# A nanobody against a C-type lectin domain

A tyrosine projecting from a helix, flanked by an arginine and acidic side chains, marked this site on a C-type lectin domain-containing protein from Boreoeutheria. All structures and binding outcomes described here were computed, and none was measured.

Target: MVAEVDSRGSHQHHSSSREHSHEAICFVCNTCPEKWINFQRKCYYFGKGTKQWVHARYACEDMEGQLVSIHSLEEQDFLTKHASHTGSWIGLRNLDLKGEFVWVDGSHVDYSNWAPGEPTSRSQGEDCVMMRGSGHWNDAFCDRELGAWVCDRLATCTPPASEGSAESVGPDSRRGPDGRLPAPSAPLHS

Starting nanobody, numbered sequentially along its chain like the target: QVQLQESGGGLVQSGGSLRLSCAASRNISDFSIMGWYRQAPGNQRELVASIYDDGYIQYVDSVKGRFTISRDIAENTVYLQMNSLNPEDTAVYYCKGVLSLRYGAVSYWGKGTQVTVSS

Folding the sequences together gives this model.
């Protein structure tokens, strides 16, 4: 936030303040690509298709997201309502340092929803984390195949006061140099 | 800002070979995914090959056995060796690199290099 530090009190121009009010438009950060679902300032992709944890991670990254990180009860409730009842990979994993679970996006681990008795830190090789249909988490072998996985990414911001109001469709920026849409629901690379 | 620069495209007769190179402005070991895509006129851009940071490699079926993706960290370059070329391989070939960042990933694309296979 750039504080407009014009405490000089020079009363330069009321037009100055008007220009700043135009520049200080409130952005709305809830726009998501097709097939992604918005919640708060993030977009979520509920992937289907059998994958080991690392392949789910790559699928998310190929769509410019990451395996989901979860930071509040409200976010968890949203995920529980939308996620597969058969279990989904999420972005928490144990580091090679043993016993320290971290989000793959590097965000702080400030919320947890472990099922009772989880994680089973004494179990060998269960270094990856899945979310059950109930929303509770358990650790699992990273080479286990699950039929679902969840990605997130930041939502795109748009000005709330728009002159054209229609973002008319077809934003060039999301197509890269080739004009290709983001990966479809089935990742091309797995 | 990351820059990817393709080279090695050109005109080649059917049955011939080409080797594409993609030079990166940052250490290619930083990318979780590097890959080659191609786009023929009137078509969508399609995956050709990817190499992942764990060494896993993926090819589209139409190029398996003919194309080989590799990387050379010391040269900071990703390669696509294309053998047994046929006219259906004619396209602009693009290099893609994916960086994992906080709260997502970012894709970077080269400007492309034309490959034309004459019959």

The binder's CDR2 met that tyrosine, target Y58, and its neighbour R57. CDR1 lay against target E61 and D62, while CDR3 ran from those residues to the target loops bearing E64, Q66 and S107. Each mutant was compared with its parent, the best design so far.

## The rim of the helix

With Q58F and A105H together, predicted binding went down sharply. Binder Q58 had made no lasting contact, whereas A105 had nestled against target E61 and E64. The mutant could not be placed reliably. Histidine may have been too bulky there, although the pairing left the cause open.

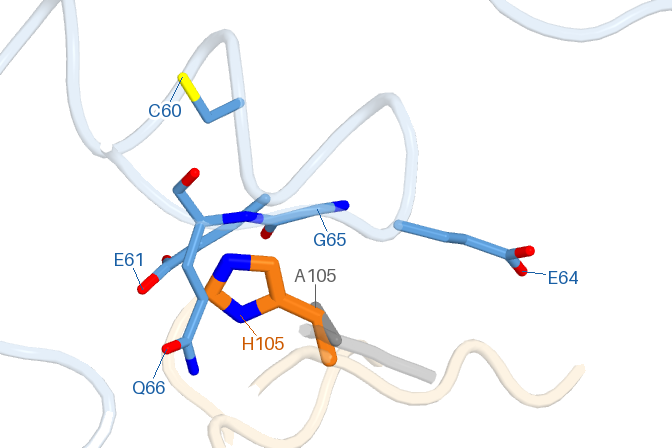
A105H is overlaid on the parent's pose near target E61, E64 and Q66, with the old side chain gray, the new one orange and target residues blue. Each close-up shows one of several predicted models, with close polar atoms joined by dashes; the text counts only contacts that most of the models share.

For predicted binding, Q58E was inconsequential. The pose shifted, but neither glutamine nor glutamate engaged the target consistently from this CDR2 position, and the parent was kept.

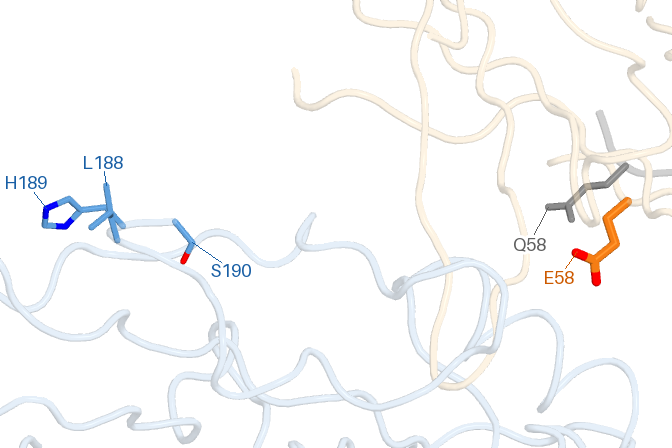
Q58E is shown with target L188, H189 and S190.

When I33Y was paired with R102N, modelled binding worsened greatly. Binder I33 had rested against target D62, and R102 had only grazed target D105 and G106. No dependable pose emerged. A tyrosine could have crowded the helix, but neither change was tested alone.

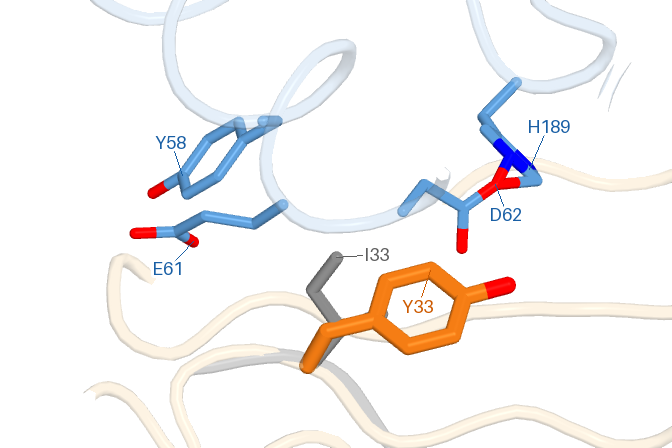
I33Y is overlaid on the parent's pose beside target Y58, E61 and D62.

With S32W and Y103W, predicted binding fell steeply. Binder S32 had hydrogen-bonded to target E61, and Y103 had lain against target S107. The mutant had no reliable placement, perhaps because one or both indoles needed more room than the interface offered.

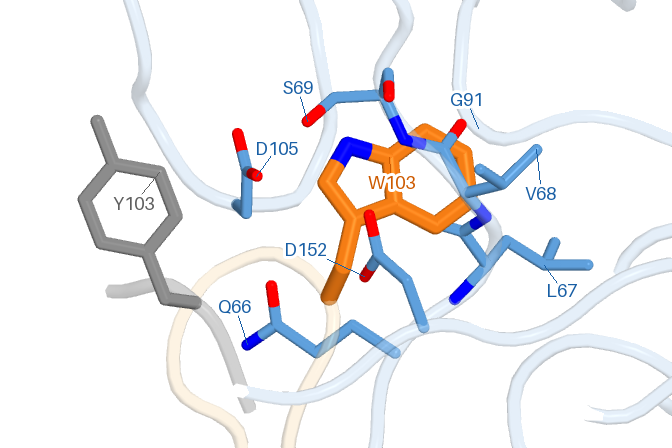
Y103W is overlaid on the parent's pose among target residues including Q66, L67 and D105.

## The loop beyond the helix

For computed binding, G104R was highly beneficial, and this mutant became the parent. Arginine kept glycine's backbone hydrogen bond to target Q66. In the shifted pose, binder S100 gained a hydrogen bond to Q66, and binder R102 settled against target G106. Since the new side chain had no partner of its own, the gain may have come from restricting a flexible CDR3 backbone.

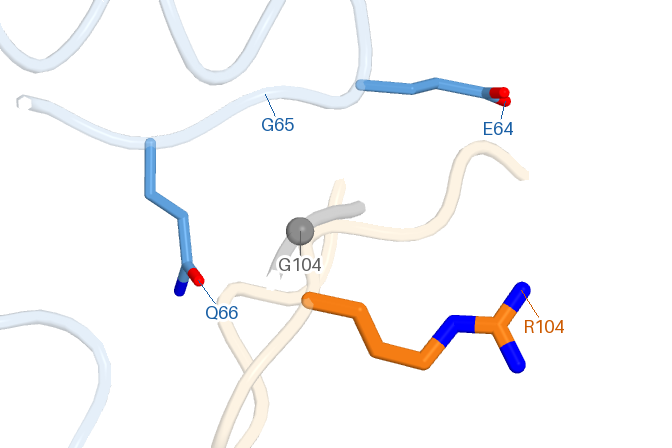
G104R is shown with target E64, G65 and Q66.

## The face around target R57 and Y58

When S32T accompanied D53E, predicted binding improved, and both were carried forward. Binder T32 preserved the hydrogen bond to target E61. Binder E53 kept the salt bridge to target R57 and the packing against Y58, but gave up aspartate's hydrogen bond to that tyrosine. Glutamate's longer reach or threonine's extra methyl may have suited the adjusted pose.

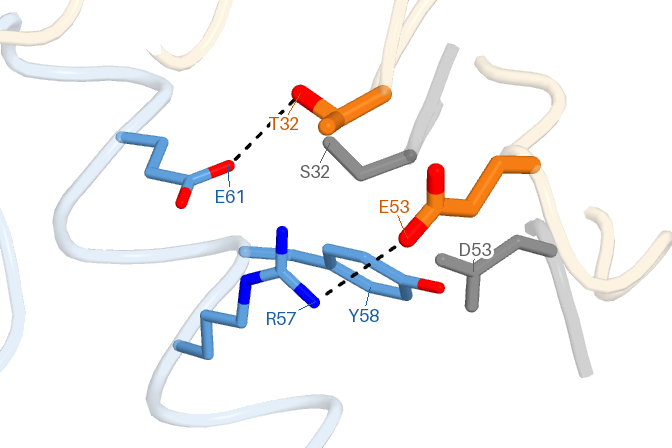
D53E and S32T are shown with target R57, Y58 and E61.

With Y52I, modelled binding dropped sharply. Isoleucine still touched target Y58, but the pose moved, and binder D54 lost both its hydrogen bond and its packing with that residue. The broad ring of Y52 probably helped seat the neighbouring part of CDR2.

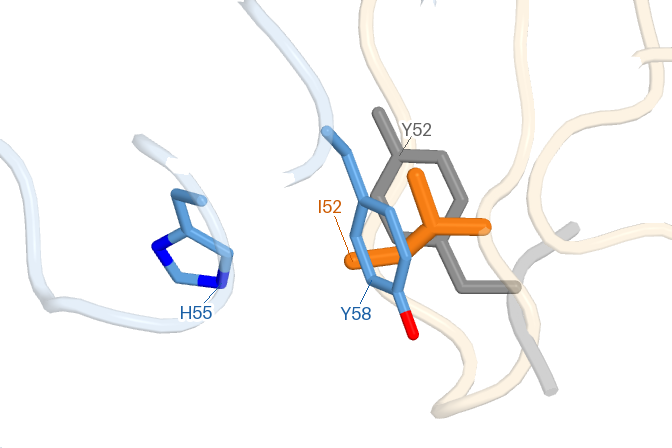
Y52I is shown beside target H55 and Y58.

## CDR3 along target E64 and Q66

For predicted binding, L101F was harmful. The backbone hydrogen bond to target Q66 survived, phenylalanine reached target P187, and binder D54 gained a backbone hydrogen bond to target Y58 as the pose shifted. These added contacts did not explain the decline.

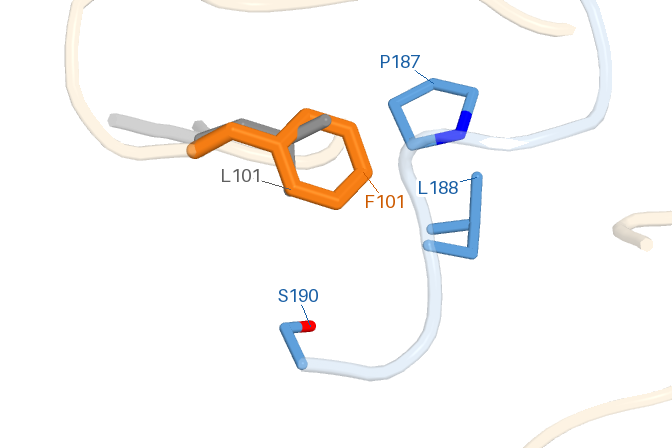
L101F is shown near target P187, L188 and S190, with the parent overlaid on the new pose.

When G55D came with S107A, computed binding improved, and both entered the parent. Binder position 55 had no persistent contact before or after. Binder A107 lost serine's side-chain hydrogen bond to target E64 but retained the backbone bond and packing in a shifted pose. The hydroxyl thus seemed dispensable, though the contacts did not reveal which change helped.

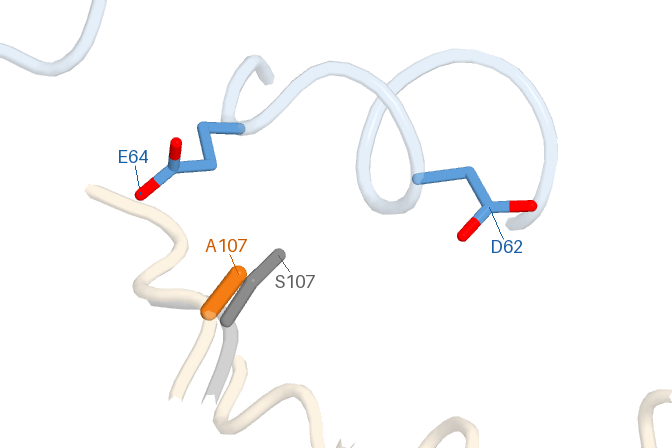
S107A is shown with target D62 and E64.

With T32S and A105S, predicted binding went down. Binder S32 still hydrogen-bonded to target E61. In the altered pose, binder S105 stayed against target E61 and E64 and added a hydrogen bond to the backbone of G65. That bond may not have repaid the cost of stripping water from a hydroxyl, or threonine's methyl may have been missed.

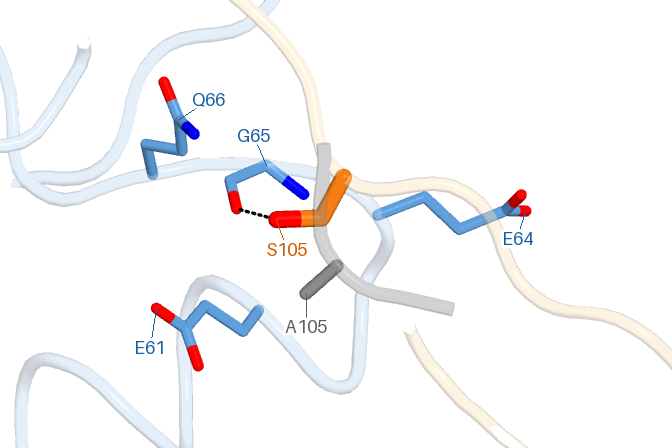
A105S is shown with target E61, E64, G65 and Q66.

For modelled binding, the reversion R104G was detrimental. The pose moved, although the backbone hydrogen bond to target Q66 remained. This agreed with the earlier inference that glycine left CDR3 too flexible.

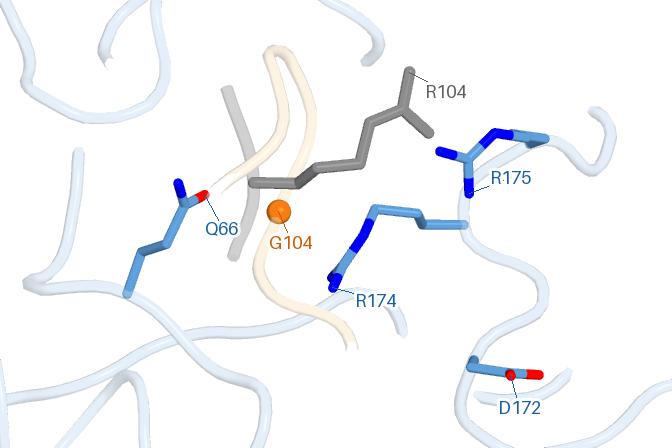
R104G is shown with target Q66, D172, R174 and R175.

## The CDR3 tip and target D105 to S107

When Y103F was introduced, predicted binding held about level, and the parent kept its tyrosine. Despite a shift in pose, phenylalanine preserved the backbone-to-backbone hydrogen bond with target D105 and the packing against target S107. The phenolic hydroxyl apparently contributed little.

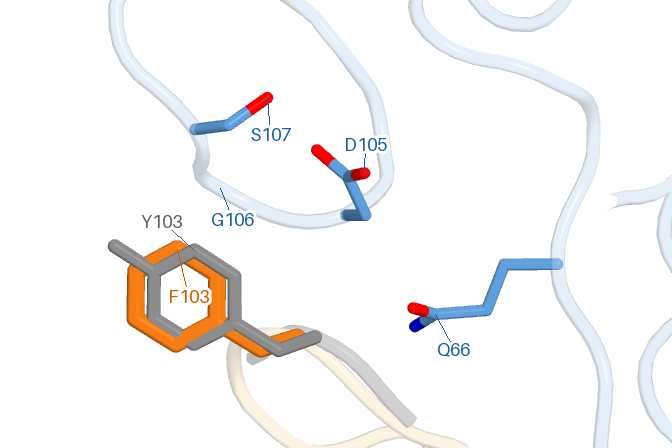
Y103F is shown near target Q66, D105, G106 and S107, with the parent overlaid on the new pose.

With E53D and Y103G, computed binding fell steeply. Binder D53 hydrogen-bonded to target Y58 but lost glutamate's packing there and its salt bridge to R57. Binder G103 merely brushed target Q66, V104 and D105, without tyrosine's backbone bond or packing. As the pose shifted, binder S100 lost its hydrogen bonds to target E61 and Q66, and binder L101 its backbone bond to Q66. Removing the ring plausibly loosened CDR3, but the effects of the two changes could not be separated.

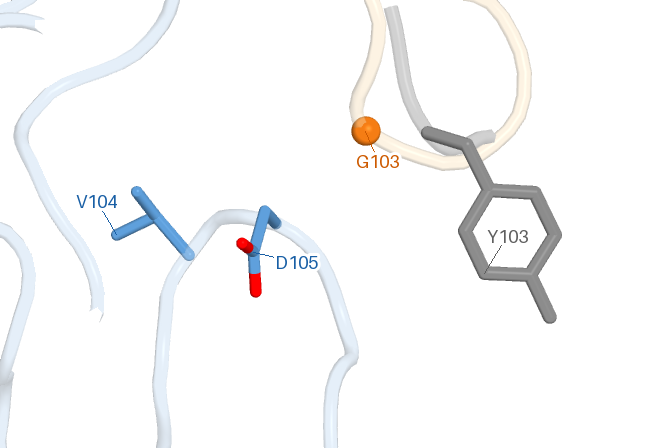
Y103G is shown near target V104 and D105, with the parent overlaid on the new pose.

For predicted binding, Y103Q with V106I was harmful. In a shifted pose, binder Q103 kept the backbone bond to target D105 but no longer lay against target S107. Binder I106, like valine, only skimmed target E64. The missing ring was the likelier cause, though it was not isolated.

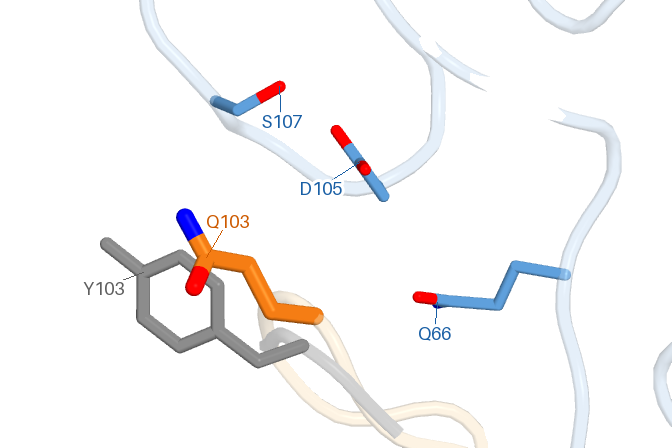
Y103Q is shown near target Q66, D105 and S107, with the parent overlaid on the new pose.

When L101N was introduced, modelled binding worsened greatly. The backbone bond to target Q66 gave way to a glancing contact, and the pose moved. Binder S100 gained packing against target E61 but lost its bond to Q66, while binder Y103 lost its hold on target D105 and S107. Since phenylalanine had also fared poorly, leucine's moderate size and nonpolar character may have supported the loop's shape.

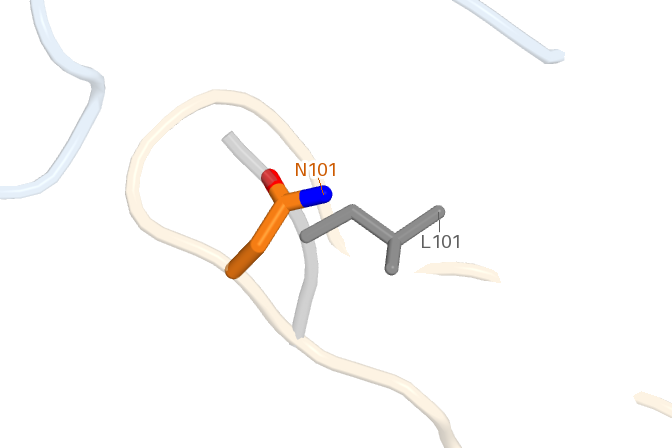
L101N is shown with the parent overlaid on the new pose and no target residue near enough to draw.

## The whole interface

The best design carried S32T, D53E, G55D, G104R and S107A. Its interface was confidently modelled, and its predicted binding was far better than that of the start.

Final nanobody: QVQLQESGGGLVQSGGSLRLSCAASRNISDFTIMGWYRQAPGNQRELVASIYEDDYIQYVDSVKGRFTISRDIAENTVYLQMNSLNPEDTAVYYCKGVLSLRYRAVAYWGKGTQVTVSS

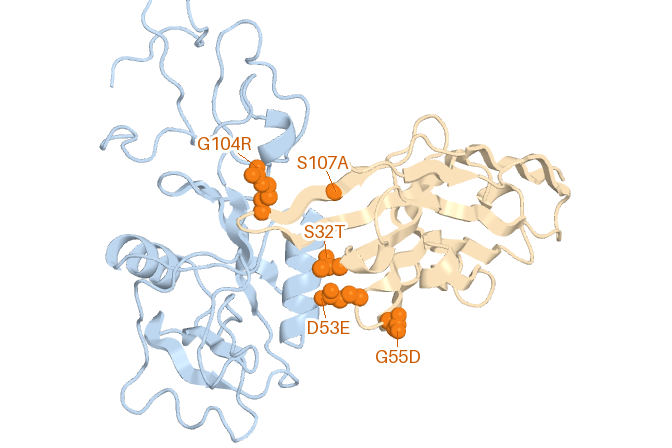
The final complex is shown with the target pale blue, the binder pale orange and the side chains that differ from the start as orange spheres.

Along the helix, the predictions favored an aromatic residue at binder position 52 against target Y58, with binder D54 alongside and binder E53 paired with target R57. A small hydroxyl-bearing residue at binder position 32 served target E61, although T32 and E53 were favored only as a pair. Binder I33 and V98 supplied nonpolar packing and K96 formed a salt bridge with target D62, but none was varied alone.

Along the loops, the favored CDR3 used its backbone to bond with target E64, Q66 and D105. It did best with leucine at 101, tyrosine or phenylalanine at 103, arginine rather than glycine at 104, and alanines at 105 and 107. The predictions argued against isoleucine at binder position 52 and phenylalanine or asparagine at 101. Less certainly, because the changes came in pairs, they also disfavored bulky rings at 32, 33 or 105, serine at 105, and tryptophan, glycine or glutamine at 103. Added contacts alone did not ensure better predicted binding, and side chains seemed to matter as much for how they positioned the binder's loops as for what they touched.